# Reshaping a minibinder against a Leuconostoc Rrf2 family regulator

The binder covers a mostly helical surface of an Rrf2 family transcriptional regulator from Leuconostoc. A proline and a valine form a small nonpolar patch there, with arginines and lysines alongside and loops at the edge.

Target sequence: MRNSKLLSDATHIMLCVDLFNPDQLSSSLIAASVNTNPVVVRRIMSKLKTAGLLETVSGKAVPTLTRSLENITLLDVYLAVDGAALLHIDELTNKNCVIGGQIGGTLLKYYDKVQLSAYDEMAKITLKDISNDLILNQ

Starting binder, 69 residues: MFDRYLREFERARDIREFLDPFAMMYRHANRTGDEDEYDVLELVFDEGKRRFGPEAQDYAVRIMDRLGR

The predicted pose of the binder on its target:
């Protein structure tokens, strides 16, 4: 089962790319900060590049941000690395029952509202907000 | 092609014979974006250390950084 901490690690990586000297930054340094395998770091950076949040720079070991943190939302990062629905329907219910046959479709309407609310909240949070809160706690 | 490199890794007798298939597996996974290939690559990275020592991982990281796409 894929670890749901993917958004957390991706956000962490984005902040490292912004905060550290690009001449000193490597996938090993980021992996040590996140406490994960350097291959995992490279996997996440590839997703962030595909989404247009990071770009390769010639002569640098790791990519750089394509725009400032105040212009990157938590939703941008979420969609880049996960994008999966937060809530899931049980598709294995008894379809020969009035309730079992209809519950999945009925719940989707309510789950969609929850999902849209989550997107709305993530869109209000910038990586700059997160970075500022991180610095203030030091 | 990914599976062929994995079999080459399995037969590797030293760091050099590890690094060649590792580099090719990384390039393939990076090109395809295939999550399963990245999962295997994570295991290969860890196994390289177990079989050939921490130097194997140091070289592998330098390869990934050089190929850094």
């Amino acid at each position: 089962m894929r670890n749901s901490k993917l958004l957390s690690d991706a956000t962490h990586i984005m902040l490292c790319v912004d905060l550290f000297n690009p001449d000193q930054l490597s996938s090993s340094l980021i992996a040590a900060s996140v406490n994960t395998n350097p291959v995992v770091v490279r996997r996440i950076m590839s997703k962030l590049k595909t989404a247009g949040l990071l770009e390769t720079v010639s002569g640098k070991a790791v990519p750089t941000l394509t725009r400032s943190l105040e212009n990157i939302t938590l939703l941008d990062v979420y969609l880049a690395v996960d994008g999966a629905a937060l809530l899931h329907i049980d598709e294995l219910t008894n379809k020969n029952c009035v309730i079992g046959g209809q519950i999945g479709g009925t719940l989707l309407k309510y789950y969609d509202k929850v999902q849209l609310s989550a997107y709305d909240e993530m869109a209000k949070i910038t990586l700059k907000d997160i970075s500022n809160d991180l610095i203030l706690n030091q | 092609m990914f599976d062929r490199y994995l079999r080459e890794f399995e037969r590797a007798r030293d760091i050099r014979e590890f690094l060649d298939p590792f580099a090719m597996m990384y390039r393939h996974a990076n090109r395809t974006g295939d999550e399963d290939e990245y999962d295997v690559l994570e295991l290969v990275f860890d196994e390289g250390k177990r079989r050939f020592g921490p130097e194997a991982q140091d070289y592998a990281v330098r390869i990934m950084d050089r190929l850094g796409r």

The target's Pro38, Val39, Arg42, Arg43, Ser46, Lys47 and Lys49 lie in helices, as does Ser27, while Asn37, Gly59, Lys60 and Ala61 lie in loops. The binder faces them mainly with its second, third and fourth helices. All structures and binding effects described here come from prediction, and none is a laboratory measurement. Each variant is made from the best design so far and compared with it, and every swap is in the binder.

1. The first variant combines Y26W, N30K, Y38W and D65I. In helix 2, Tyr26 rests against the target's Arg42 and Asn30 hydrogen bonds to its Ser46. Tyr38, in helix 3, lies on the target's Arg43. Asp65, in helix 4, forms a salt bridge with the target's Arg42, hydrogen bonds to its Ser27 and touches its Ala61. Predicted binding is sharply reduced, and no reliable complex emerges. Isoleucine cannot make the aspartate's polar bonds, but any of the swaps could contribute.

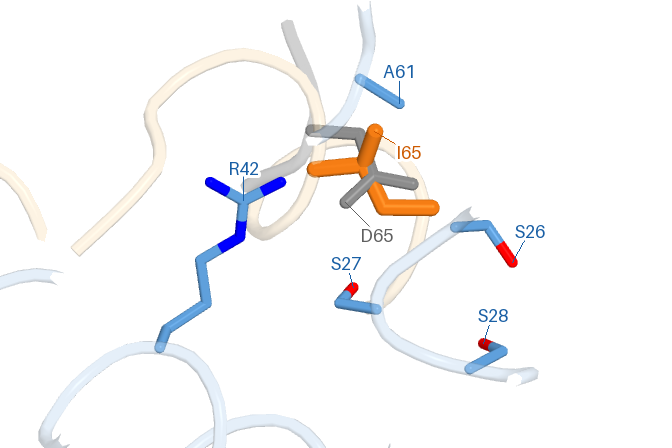
D65I, overlaid on the earlier pose near the target's Ser27, Arg42 and Ala61, with the old side chain gray, the new one orange and target residues blue. Throughout, dashed lines are the polar contacts of just the one model drawn; the text counts only contacts that most of the models share.

2. D65Q alone changes the aspartate that links the target's Ser27 and Arg42. Predicted affinity is lower, and the binder's placement becomes uncertain. Glutamine can still hydrogen bond, but it is longer and neutral, which suggests that this site needs a negative charge, a short reach or both.

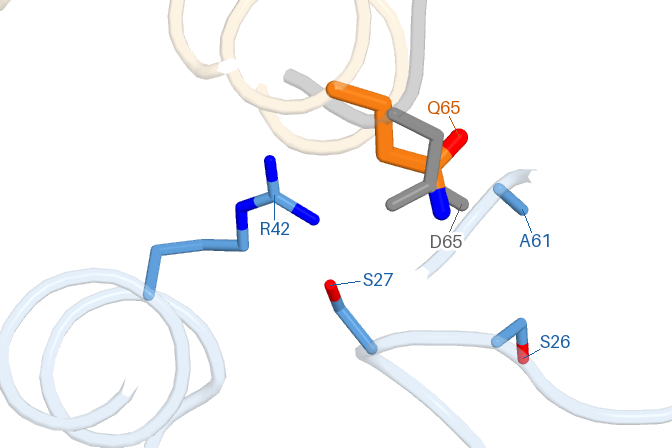
D65Q beside the target's Ser27, Arg42 and Ala61.

3. D65Q now comes with V61G, at a helix 4 valine that sits against the target's Pro38. The predicted loss is large, with no dependable pose. Since this is a steeper drop than with D65Q alone, glycine probably adds harm by removing a nonpolar contact and loosening the helix.

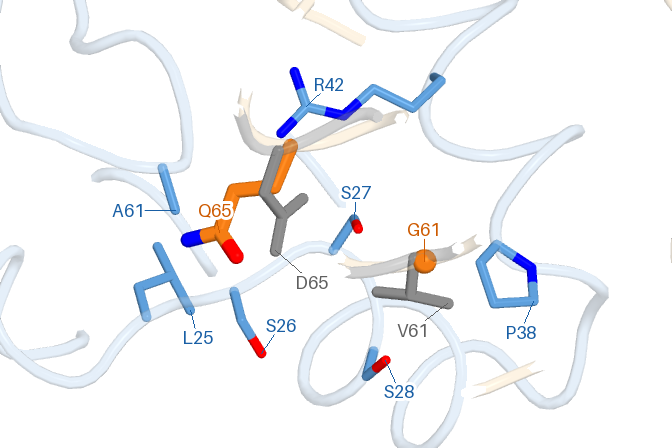
D65Q and V61G, overlaid on the earlier pose near the target's Ser27, Pro38 and Arg42.

4. Y26F, N30G, F45I and V61A are made together. Tyr26, Asn30 and Val61 meet the target's Arg42, Ser46 and Pro38 respectively, while Phe45 in helix 3 covers its Asn37, Pro38 and Val39. The combination is computed to be unfavorable and leaves the docking unresolved. Losing the broad ring at 45 or placing glycine in helix 2 could be responsible, though neither is tested alone.

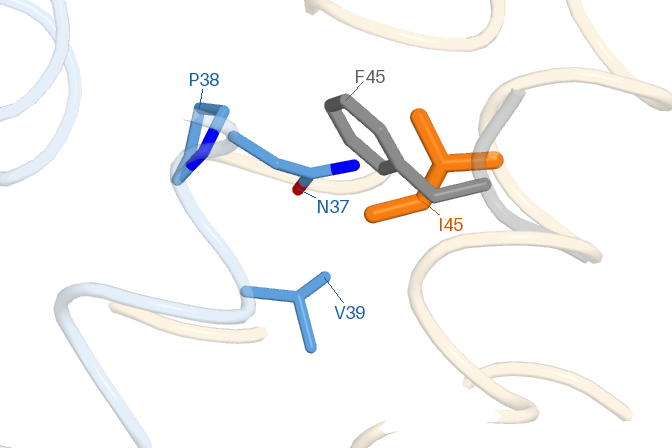
F45I, overlaid on the earlier pose by the target's Asn37, Pro38 and Val39.

5. Next come F22Y and Y38W. Phe22, in helix 2, only grazes the target's Val39, and Tyr38 lies on its Arg43. The modelled interface improves, and both swaps are kept. Tyr22 remains marginal, whereas Trp38 spreads across the target's Val39, Arg42 and Arg43. The larger ring is the likelier source of the gain, since it suits both a nonpolar valine and the flat faces of arginines. The binder's Asp46 loses a hydrogen bond to the target's Asn37 along the way.

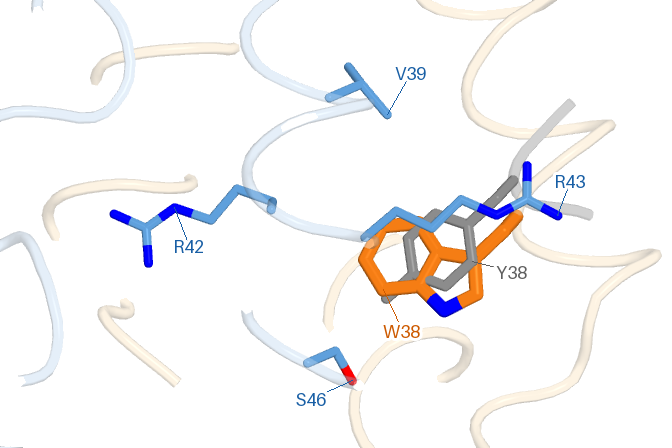
Y38W among the target's Val39, Arg42, Arg43 and Ser46.

6. This variant carries Y26L, E35S, V61I and G68R. Tyr26 and Val61 contact the target's Arg42 and Pro38. Glu35, in helix 3, pairs with the target's Arg43 and Lys47 and makes a backbone hydrogen bond to that arginine. Gly68, ending helix 4, skims target residues including Arg42, Lys49 and Lys60. Predicted affinity is much lower, and no trustworthy pose is found. Removing an acid and adding an arginine beside so much positive charge may both hurt.

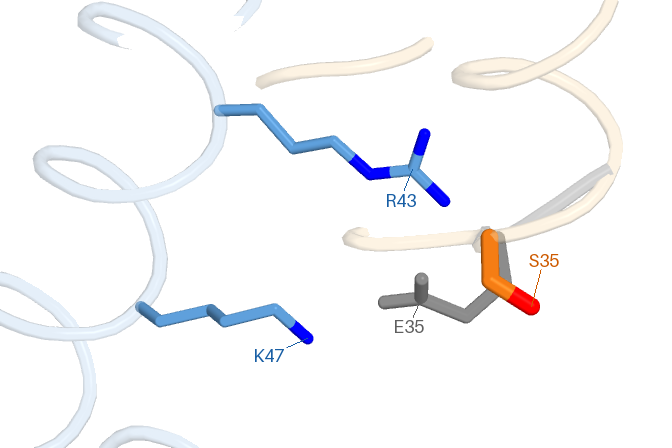
E35S, overlaid on the earlier pose near the target's Arg43 and Lys47.

7. N30E replaces the helix 2 asparagine that hydrogen bonds to the target's Ser46. The result is a predicted gain, and Glu30 is carried forward. It forms a salt bridge with the target's Lys49, so the benefit plausibly comes from a longer, charged side chain reaching a complementary partner. The binder's terminal Arg69 gives up its backbone hydrogen bond to that lysine and settles against the target's Gly59 and Lys60.

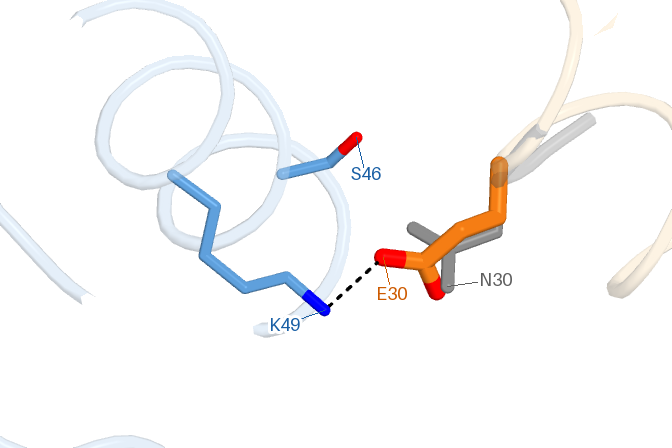
N30E with the target's Ser46 and Lys49.

8. E35D shortens the acid paired with the target's Arg43 and Lys47, and R69Q changes the tail residue lying along its Gly59, Lys60 and Ala61. Predicted binding is improved, so both swaps stay. Asp35 preserves the salt bridges and the backbone hydrogen bond, and Gln69 still touches Gly59 and Lys60. The contacts explain little here. Less repulsion from the target's Lys60 or a less mobile acid might help, but the effects cannot be separated.

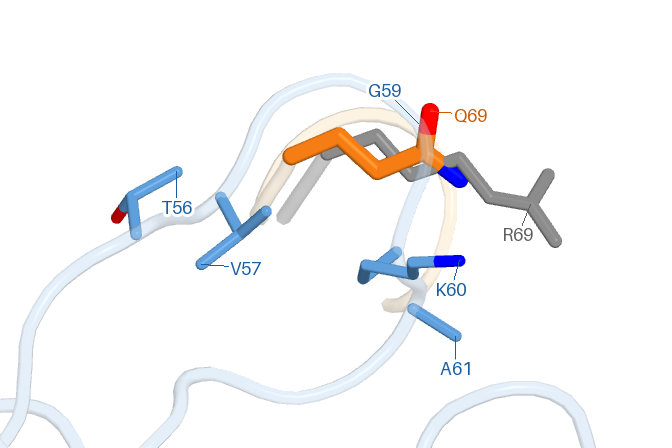
R69Q along the target's Gly59, Lys60 and Ala61.

9. Y26R, E42D, D65I and G68S arrive together. Tyr26 and Asp65 both engage the target's Arg42, and Gly68 brushes its Arg42 and Thr56. The binder's Glu42, in helix 3, touches the target's Val39 and Val40 and pairs with its Arg43. The modelled interface deteriorates badly, leaving no credible arrangement. One possible cause is that the target's Arg42 loses its acidic partner while gaining a positive neighbor.

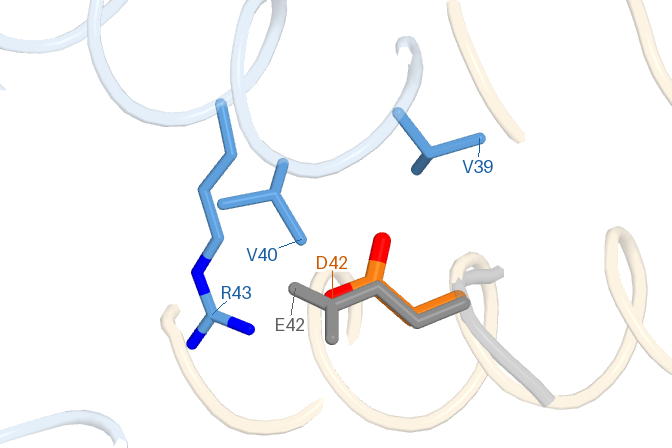
E42D, overlaid on the earlier pose near the target's Val39, Val40 and Arg43.

10. E8D alters a helix 1 residue with no lasting target contact, and Y26F removes the hydroxyl from the ring against the target's Arg42. A large predicted loss follows, without a reliable pose. The contacts do not account for it. Aspartate favors helices less than glutamate does, so an effect on the binder's fold is conceivable.

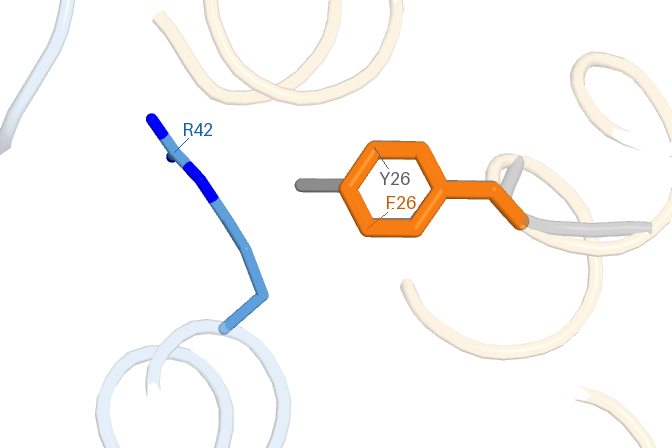
Y26F, overlaid on the earlier pose beside the target's Arg42.

11. E42A and L43A trim neighboring residues in helix 3. Glu42 contacts the target's Val39, Val40 and Arg43, while Leu43 has no steady partner on the target. Predicted binding is essentially unchanged, and the swaps are not adopted. Ala42 still touches Val39, and the binder's Asp35 trades its backbone hydrogen bond to the target's Arg43 for packing against it. The lost salt bridge seems dispensable, perhaps because the binder's Asp35 and Asp39 already pair with that arginine.

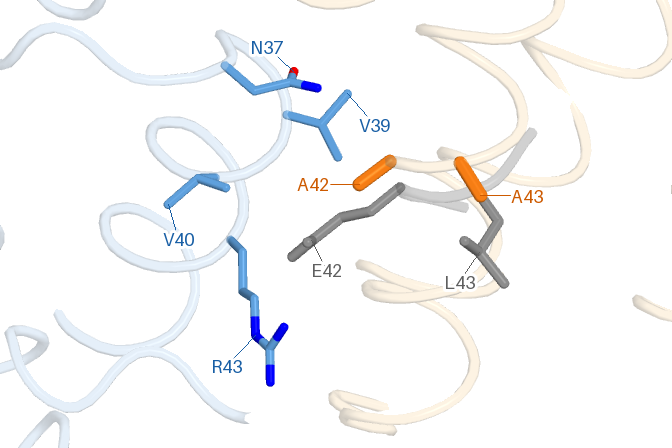
E42A and L43A near the target's Val39, Val40 and Arg43.

12. D35I replaces the acid facing the target's Arg43 and Lys47, while Q69E adds charge at the tail beside its Gly59 and Lys60. The pair is computed to be strongly unfavorable. Ile35 lies against Arg43 without the salt bridges, and Glu69 touches only Gly59. The binder's Glu42 also loses its pairing with Arg43, and new contacts with the target's Asn37 do not compensate. The missing charge at 35 is the likeliest cause.

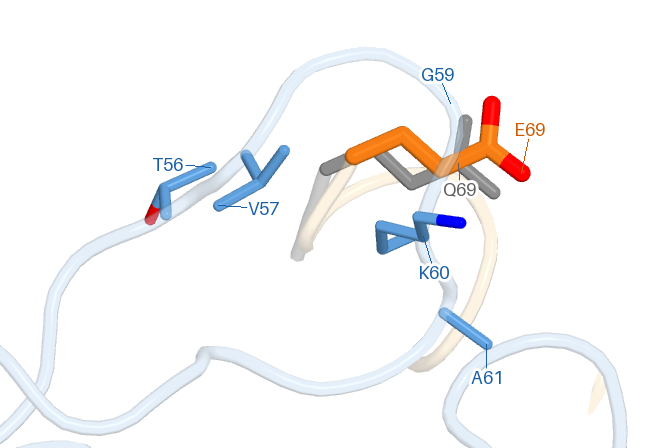
Q69E beside the target's Gly59, Lys60 and Ala61.

13. D35G and W38F shrink both the acid that pairs with the target's Arg43 and Lys47 and the ring that spans its Val39, Arg42, Arg43 and Ser46. Predicted affinity falls steeply. Gly35 hardly reaches Arg43, Phe38 retains only that arginine, and the binder's Glu42 again loses its salt bridge. Charge pairing and surface coverage shrink together, so both swaps probably matter.

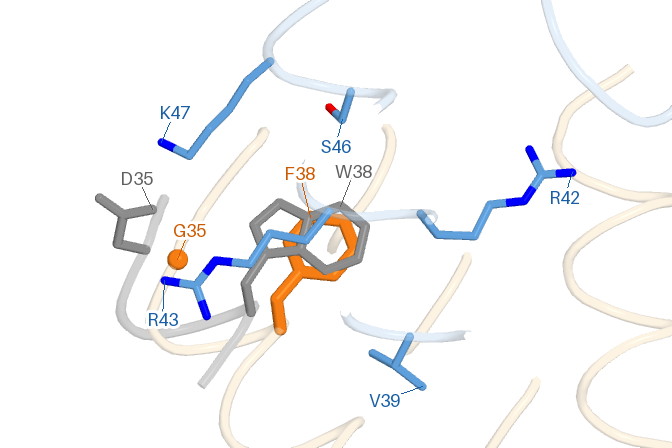
W38F and D35G by the target's Val39, Arg42, Arg43 and Lys47.

14. D58R reverses the charge of a helix 4 residue that makes no persistent target contact. Predicted affinity stays about level, and the swap is left behind. Arg58 finds no partner either, suggesting that charge matters mainly where it meets the target.

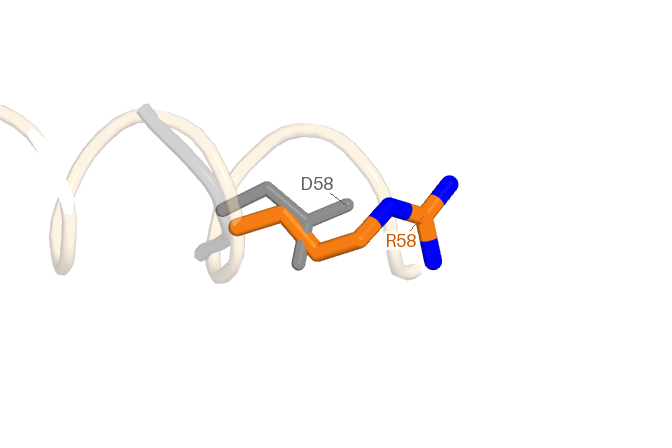
D58R, with no target residue close enough to draw.

15. D39Q neutralizes a helix 3 partner of the target's Arg43, and M64D changes the helix 4 methionine nestled against its Pro38, Val39 and Arg42. Predicted binding is greatly reduced, and the complex cannot be placed with confidence. Besides the missing salt bridge, an aspartate against proline and valine would probably pay heavily for shedding water, even with an arginine nearby.

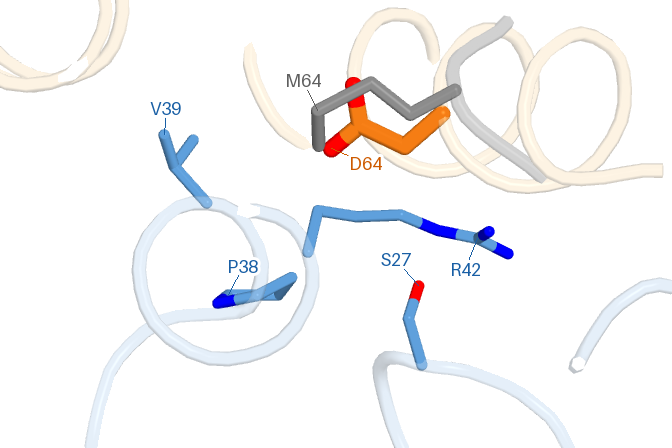
M64D, overlaid on the earlier pose near the target's Pro38, Val39 and Arg42.

16. The swaps here are L41M, F45M, D65N and Q69L. Leu41, in helix 3, touches the target's Val39, and Phe45 covers its Asn37, Pro38 and Val39. Asp65 bonds to the target's Ser27 and Arg42, and Gln69 lies along its Gly59 and Lys60. The modelled interface deteriorates severely, with no settled pose. Asparagine keeps the size of aspartate without its charge, so the result fits a need for an acid at 65, although the other swaps could also explain it.

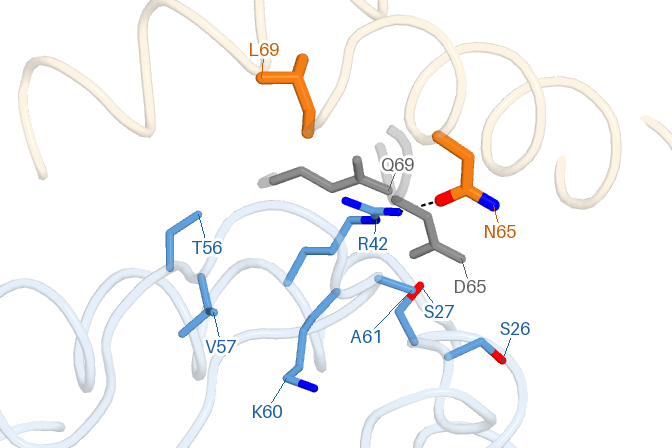
D65N and Q69L near the target's Ser27, Arg42, Lys60 and Ala61.

17. Y22F, Y26F, E42A and V61A are combined. Tyr22 grazes the target's Val39, Tyr26 rests on its Arg42, Glu42 meets its Val39, Val40 and Arg43, and Val61 touches its Pro38. Predicted affinity is higher, and the whole set is kept. Phe22 now packs properly against Val39, as does Ala42, while Phe26 and the binder's Ala61 hold their predecessors' partners. Asp35 again exchanges its backbone hydrogen bond for packing on the target's Arg43. A less polar covering for Val39 may be the benefit, but no single swap can be credited. Y26F and V61A both appeared in losing variants, which shows how much accompanying swaps can matter.

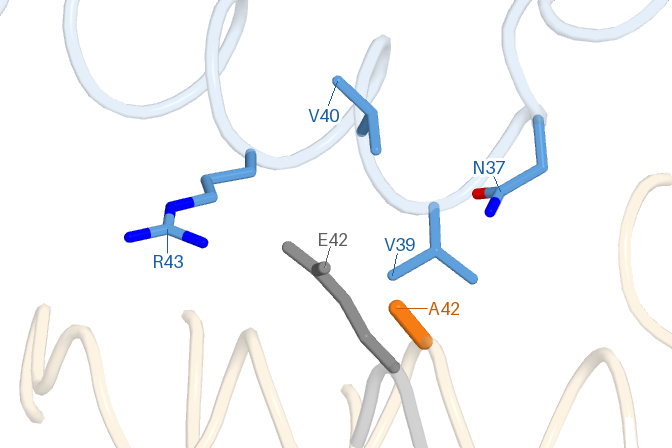
E42A near the target's Val39, Val40 and Arg43.

18. E30Q, D35E, D39E and F45E are tried as a set. Glu30 pairs with the target's Lys49, Asp35 with its Arg43 and Lys47, and Asp39 with its Arg43, while Phe45 covers its Asn37, Pro38 and Val39. The outcome is a predicted loss. The lengthened acids keep their salt bridges, but Gln30 has no steady contact. Glu45 hydrogen bonds to the backbone of the target's Val39 and leaves Pro38, which the binder's Gln57 now touches. Losing the lysine pairing and the aromatic cover probably outweighs the new contacts.

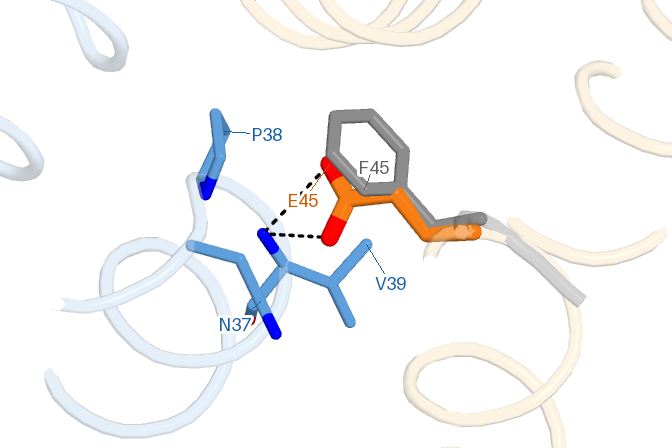
F45E by the target's Asn37, Pro38 and Val39.

19. P21A changes a helix 2 residue with no regular target contact, and G68A adds a methyl group where the binder skims the target's Arg42, Lys49 and Thr56. The pair is computed to be roughly neutral and is not retained. Ala21 stays off the target, and Ala68 rests against Arg42, apparently too small an addition to matter.

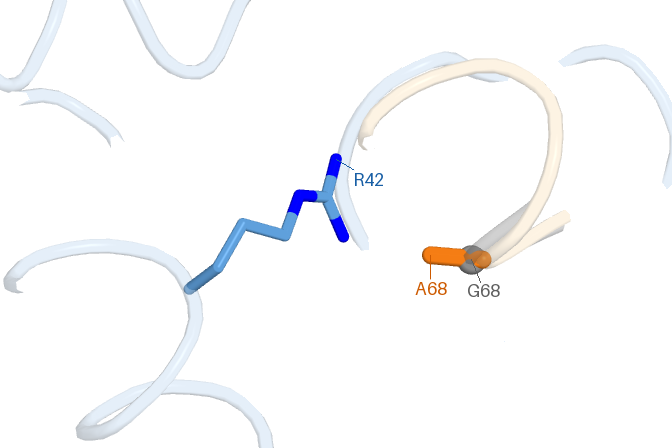
G68A beside the target's Arg42.

The best design overall is variant 17, with a confidently modelled interface and predicted binding far better than at the start. It carries Y26F, N30E, E35D, Y38W, E42A, V61A and R69Q, and position 22 is back to phenylalanine.

Final binder: MFDRYLREFERARDIREFLDPFAMMFRHAERTGDDDEWDVLALVFDEGKRRFGPEAQDYAARIMDRLGQ

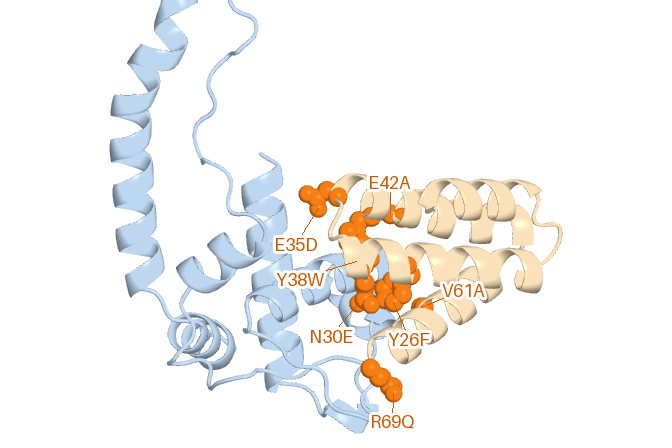
The whole final complex, with the target pale blue, the binder pale orange and side chains that differ from the start as orange spheres.

The predictions favor a nonpolar center with well-placed acids around it. The binder's Phe22, Leu41, Phe45 and Met64 cover the target's Pro38 and Val39 patch, and alanine suffices at binder positions 42 and 61. Large rings suit the target's arginines, with Phe26 on Arg42 and Trp38 spanning Val39, Arg42 and Arg43.

Among the acids, the binder's Glu30 meets the target's Lys49, Asp35 its Arg43 and Lys47, Asp39 its Arg43, and Asp65 its Arg42 and Ser27. Positions 30 and 65 have the clearest support, because each was changed alone. At the tail, neutral Gln69 lies along the target's Gly59 and Lys60 and hydrogen bonds to the backbone of that lysine.

The predictions argue against removing those acids and against glycine at binder position 61. With less certainty, since the swaps came in groups, they also disfavor shrinking Trp38, putting charge at 45 or 64, and placing arginine at 26 or 68, next to the target's own positive residues.